# Swapping side chains on a minibinder for the RecR Toprim domain

A leucine at the end of a target helix offers its oily side chain to an approaching binder, with isoleucines nearby and lysines and aspartates sharing the surface. This site belongs to the Toprim domain of recombination protein RecR from Endomicrobium trichonymphae. All structures and binding effects described here are computed predictions, not experimental findings.

Target sequence: NIVCVVETPQDLIAVSKVEDYKGLYFVLGGALSPLDAVGPDDIRIDKLIKRLKRDSINEVIIATDADSKGEITAVYLADIIKILGIKVTRLGYGLP

Starting binder sequence: MSEALELAAWFLERASAYLRRKFGNGLAEAYKLERETREAIENGDEERALRARTLLLREIIANR

Co-folded model of the target and the binder:
Amino acid sequence: NIVCVVETPQDLIAVSKVEDYKGLYFVLGGALSPLDAVGPDDIRIDKLIKRLKRDSINEVIIATDADSKGEITAVYLADIIKILGIKVTRLGYGLP
Amino acid sequence: MSEALELAAWFLERASAYLRRKFGNGLAEAYKLERETREAIENGDEERALRARTLLLREIIANR
Repeated sequence: NIVCVVETPQDLIAVSKVEDYKGLYFVLGGALSPLDAVGPDDIRIDKLIKRLKRDSINEVIIATDADSKGEITAVYLADIIKILGIKVTRLGYGLP
Repeated sequence: MSEALELAAWFLERASAYLRRKFGNGLAEAYKLERETREAIENGDEERALRARTLLLREIIANR
């Protein structure tokens, strides 16, 4: 199974309109932001890990925003997912 | 075993394999945290297991 991770419900809607992906989504509820003091404990990472086990996910597509907070979030998530031995792909998109 | 402890054990098995593959014997603090997580799981201590697992994760990421 495959899950696509996004930051917000609005991001889910935006990605679903542009991509052909019809699989599972997970909404983090935010992004890592050192400037705003938003760390890993302030977003739904533990719930993501639970979902990965529960749904037997073998691939994660990271579709966080293409800005500094989204990239920081993507790097952090990729490290965790690799530790779990799960395939991880960063979604590259050139949305205007 | 509770759902929380089952998740911690699932995580620990994978993190343990990753730790040995990536670092061999080189991260003494991570191996200490691995042992603490395992002990907490064996004792059924959900809060201790979650805390130790979180510290283990942070230690691995900090040294990757």

That leucine is the target's L84, and the 64-residue binder meets the site mainly through helices 1 and 3. Each round makes a swap in the incumbent, the best design so far, and compares the variant with it.

## 1. R53→M

The binder's R53, on helix 3, forms a salt bridge with the target's D46. With methionine in its place, predicted affinity falls sharply, and no reliable bound arrangement emerges. Methionine is long and flexible but uncharged, so the likely cost is the lost attraction to the aspartate.

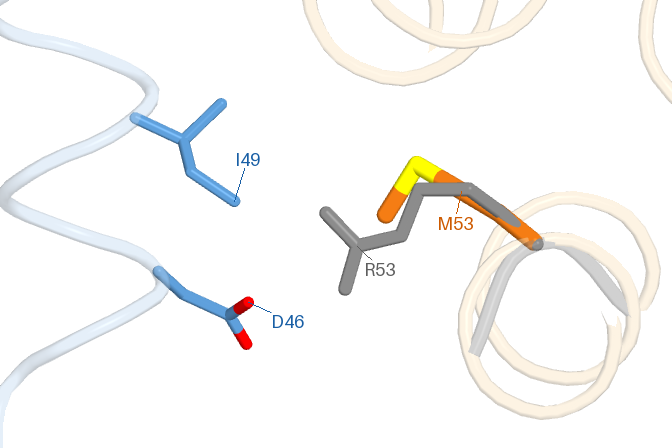
R53→M overlaid on the earlier pose beside target D46 and I49, with the old side chain gray, the new one orange and target residues blue. In every panel, a dashed line is a polar contact in that particular model; a bond that most other predictions lack is treated as absent in the text.

## 2. L7→K

On binder helix 1, L7 rests against the target's I49, K50 and K53. The lysine variant scores far below the incumbent and cannot be placed with confidence. Leucine can lie along the hydrocarbon stems of the target's lysines, whereas another lysine probably brings charge repulsion.

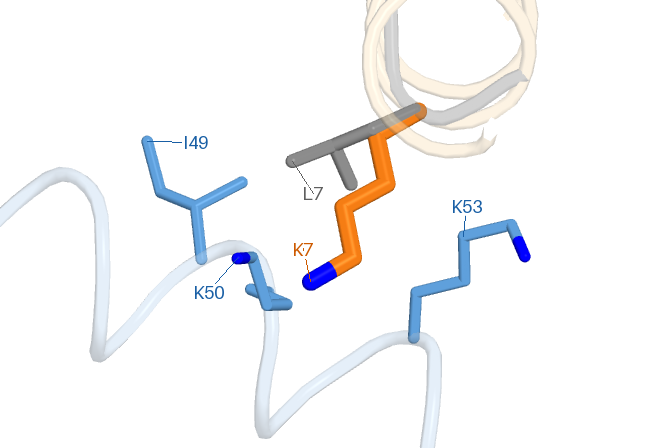
L7→K overlaid on the earlier pose, with target I49, K50 and K53.

## 3. F11→L

F11, also on binder helix 1, touches the target's L84. Leucine here is expected to make a much weaker binder. Its docking is uncertain, leaving no contacts to explain the result. Both residues are hydrophobic, which suggests that exact shape matters.

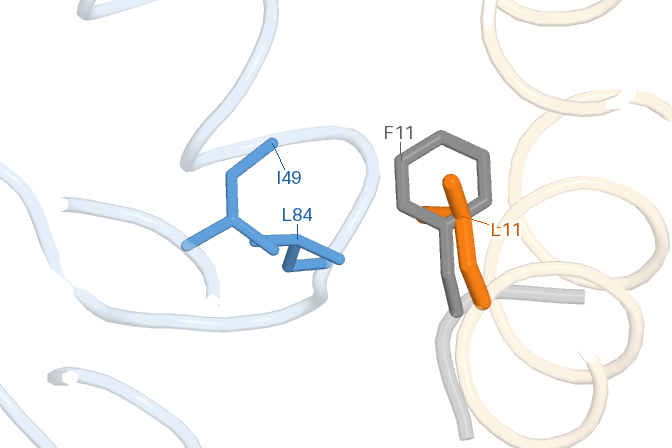
F11→L overlaid on the earlier pose, with target I49 and L84.

## 4. L7→W

Tryptophan now replaces the binder leucine that lies against target I49, K50 and K53. The variant ranks far lower, with no dependable pose. The double ring may be too bulky, and together with round 2 this points to a preference for a modest, uncharged side chain.

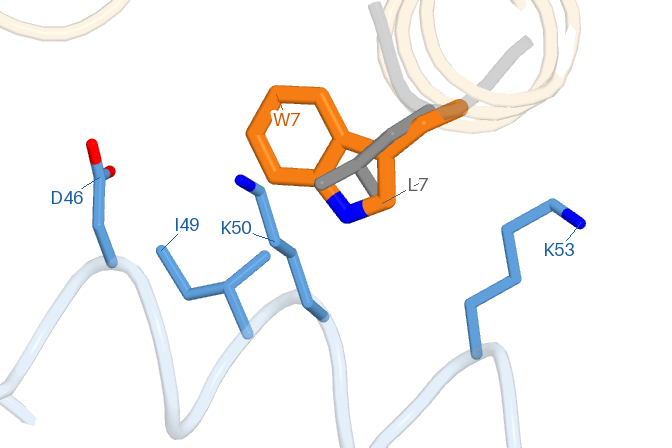
L7→W with target D46, I49, K50 and K53.

## 5. E3→V

Near the start of binder helix 1, E3 only grazes the target's K50. Predicted affinity drops steeply with valine, and the binding geometry is unresolved. So light a contact hardly explains the loss, though opposite charges attract across a gap and valine is less comfortable in a helix.

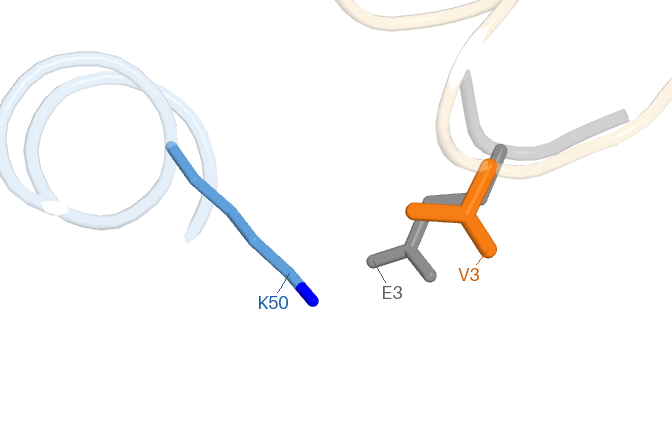
E3→V beside target K50.

## 6. Y18→E

Farther along binder helix 1, Y18 leans on the target's K82 and I83. Glutamate scores far below tyrosine and yields no trustworthy complex. It could in principle pair with the lysine, but it probably cannot replace the ring as a cover for nonpolar surface.

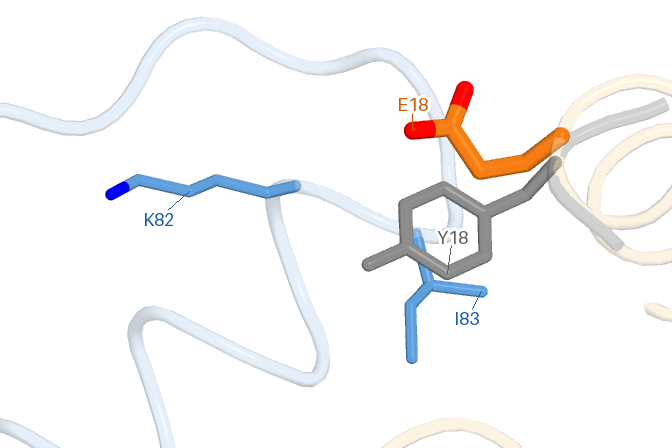
Y18→E with target K82 and I83.

## 7. L50→F

L50, on binder helix 3, makes only glancing contact with the target's D46. The phenylalanine variant ranks higher and replaces the starting design as the incumbent. F50 now sits against D46, so the larger side chain plausibly fills space that leucine leaves open.

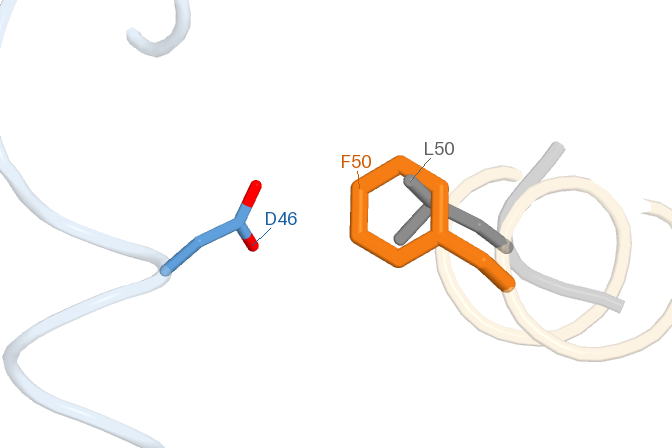
L50→F beside target D46.

## 8. R14→Q

The binder's R14, on helix 1, lies against the target's L84. With glutamine, the design is expected to bind far more weakly, and its position on the target is unclear. Arginine's long stem can pack against a leucine, and the shorter glutamine may lack that reach, although the lost charge could also matter.

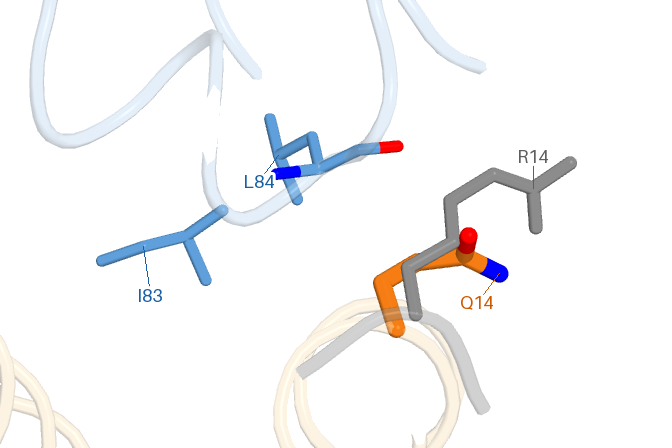
R14→Q with target I83 and L84.

## 9. R64→N

The binder's terminal loop residue, R64, touches the target's D79 and forms a salt bridge with it, while sitting near the like-charged target K82. Predicted affinity rises with asparagine, and the swap is carried forward alongside F50.

N64 scarcely reaches D79, and the binder's I61 also loses its contact with that aspartate. Relief from repulsion by K82 may outweigh these losses, a reminder to judge a salt bridge together with its neighbors.

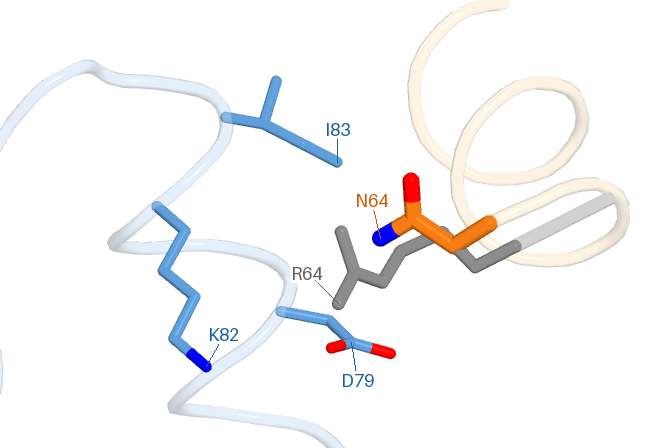
R64→N with target D79, K82 and I83.

## 10. E3→Y

In the current incumbent, the binder's E3 forms a salt bridge with the target's K50. Tyrosine ranks far lower and leaves the pose in doubt. Like valine, it removes the negative charge, which is the simplest inference covering two such different replacements.

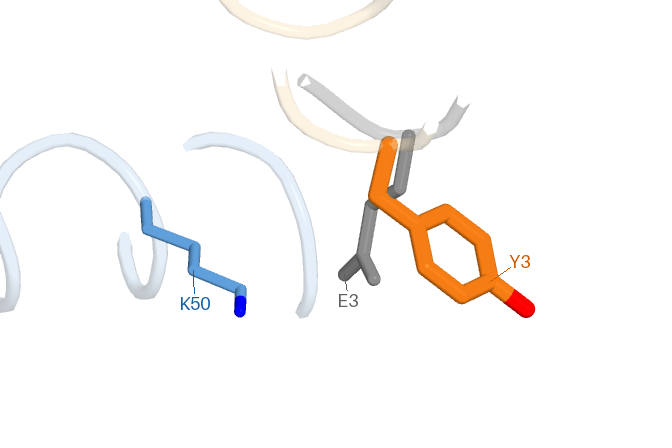
E3→Y overlaid on the earlier pose, beside target K50.

## 11. Y18→F

This swap removes just the hydroxyl from the binder ring that meets target K82 and I83. The variant scores below the incumbent. F18 touches the same residues, so the contacts do not explain the decline. The milder loss than with glutamate suggests that the ring does much of the work, with the hydroxyl perhaps suiting the polar surroundings.

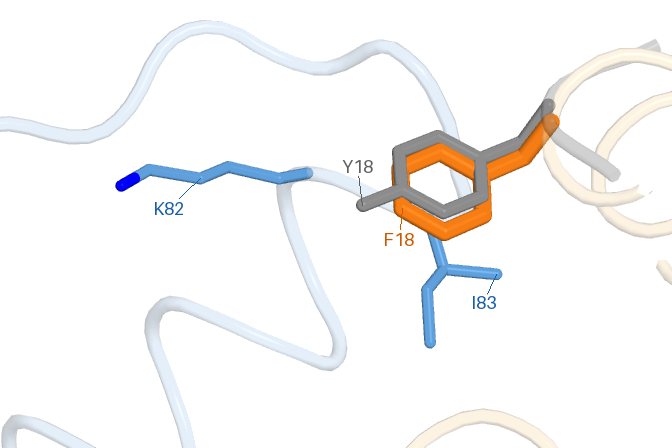
Y18→F with target K82 and I83.

## 12. R14→V

Valine takes the place of the binder arginine resting on target L84. Predicted affinity falls a long way, and no convincing pose is found. Hydrophobicity alone seems insufficient: valine, like glutamine, lacks both arginine's length and its charge.

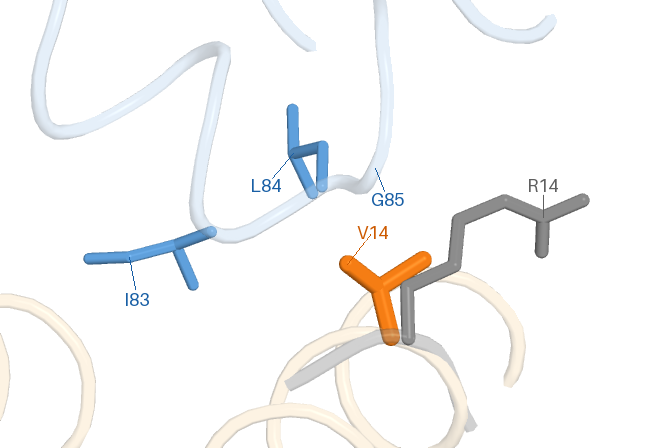
R14→V overlaid on the earlier pose, with target I83, L84 and G85.

## 13. W10→I

W10, on binder helix 1, spans the target's L52, K53 and L84. The isoleucine variant is expected to be a much weaker binder, and its placement is unreliable. A small branched side chain probably cannot bridge the target's helices as the broad indole ring does.

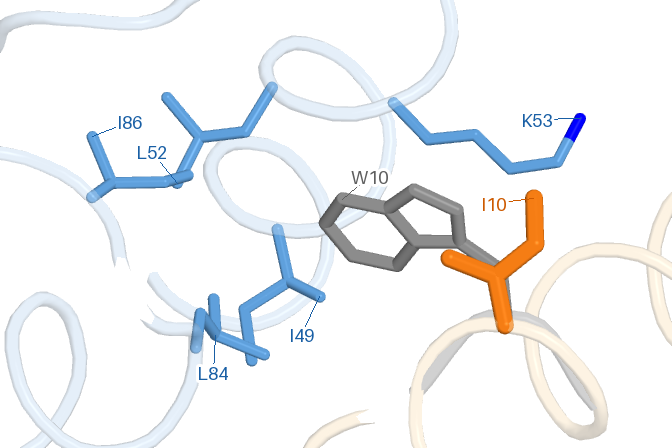
W10→I overlaid on the earlier pose, with target I49, L52, K53, L84 and I86.

## 14. I60→L

On binder helix 3, I60 contacts the target's I83. Leucine ranks about level with it, and the incumbent keeps isoleucine. L60 preserves the contact, suggesting that either hydrophobic shape serves here.

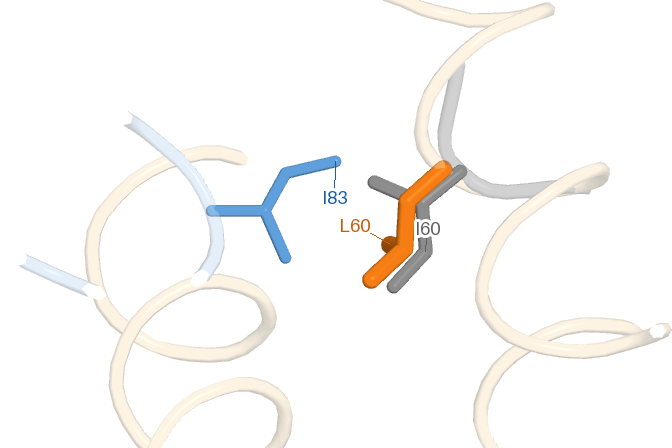
I60→L beside target I83.

## 15. E6→W

E6, on binder helix 1, just brushes the target's K53. Tryptophan scores far below the incumbent, without a well-defined bound position. The original contact explains little, but the swap may remove a helpful charge near the lysine or crowd the interface.

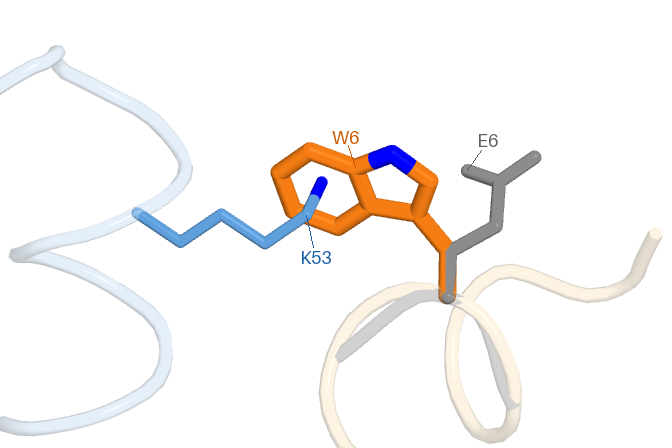
E6→W overlaid on the earlier pose, beside target K53.

## 16. F11→I

Isoleucine replaces the binder phenylalanine that touches target L84. Predicted affinity rises, and this variant becomes the incumbent.

I11 reaches the target's I49 as well as L84. Elsewhere, binder R14 gains a hydrogen bond to the backbone of L84, binder I61 regains target D79, and binder L57 loses target I80. Isoleucine branches closer to the backbone than leucine and may let the helices settle differently. Leucine's poor showing in round 3 fits a shape effect, although that comparison uses a design without F50 and N64.

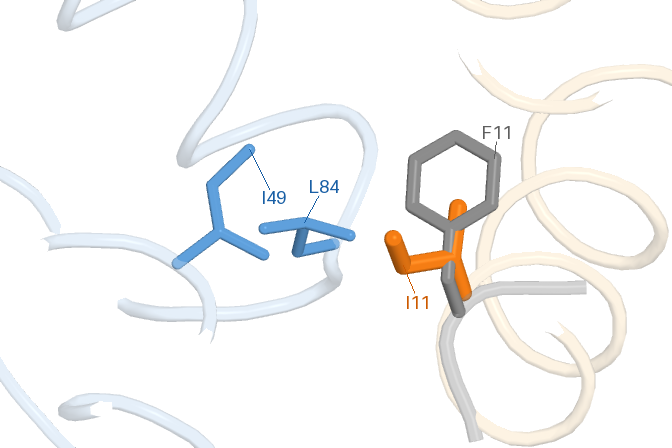
F11→I with target I49 and L84.

## The resulting design

The best design carries F11→I/L50→F/R64→N. It ranks far higher than the start, and its interface is predicted with confidence.

Final binder sequence: MSEALELAAWILERASAYLRRKFGNGLAEAYKLERETREAIENGDEERAFRARTLLLREIIANN

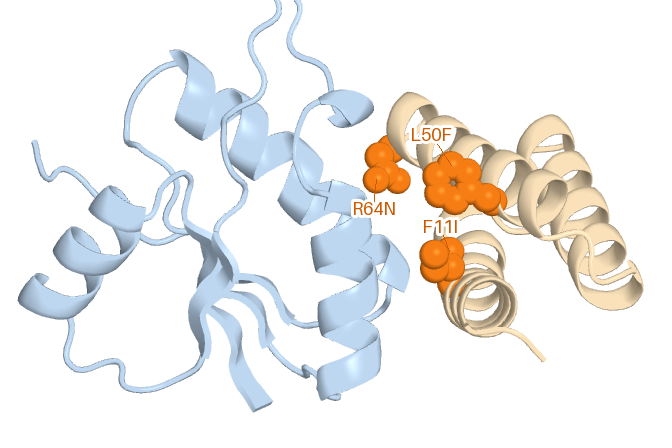
The whole final complex, with the target pale blue, the binder pale orange and side chains that differ from the start as orange spheres.

## What this target wants from a binder

On binder helix 1, the predictions favor closely fitted side chains around the target's L84: a broad tryptophan at 10, isoleucine at 11, and a long arginine at 14 that also reaches the target backbone. They prefer leucine at 7 against target K50 and K53, glutamates at 3 and 6 near those lysines, and tyrosine at 18 over target K82 and I83.

On binder helix 3, they favor phenylalanine at 50 and a positive arginine at 53, both meeting target D46. Either isoleucine or leucine suits position 60. In the final model, binder L57 and I61 add nonpolar packing around target I83, and binder R58 pairs with target D41, though no swap tests these positions. At 64, neutral asparagine is preferred to arginine.

The predictions argue against placing positive charge beside the target's lysines, removing the charges at binder positions 3 and 53, shortening the side chains at 10, 14 or 18, and putting tryptophan at 6 or 7. They also caution against treating similar hydrophobic residues as interchangeable, since leucine is tolerated at 60 but strongly disfavored at 11.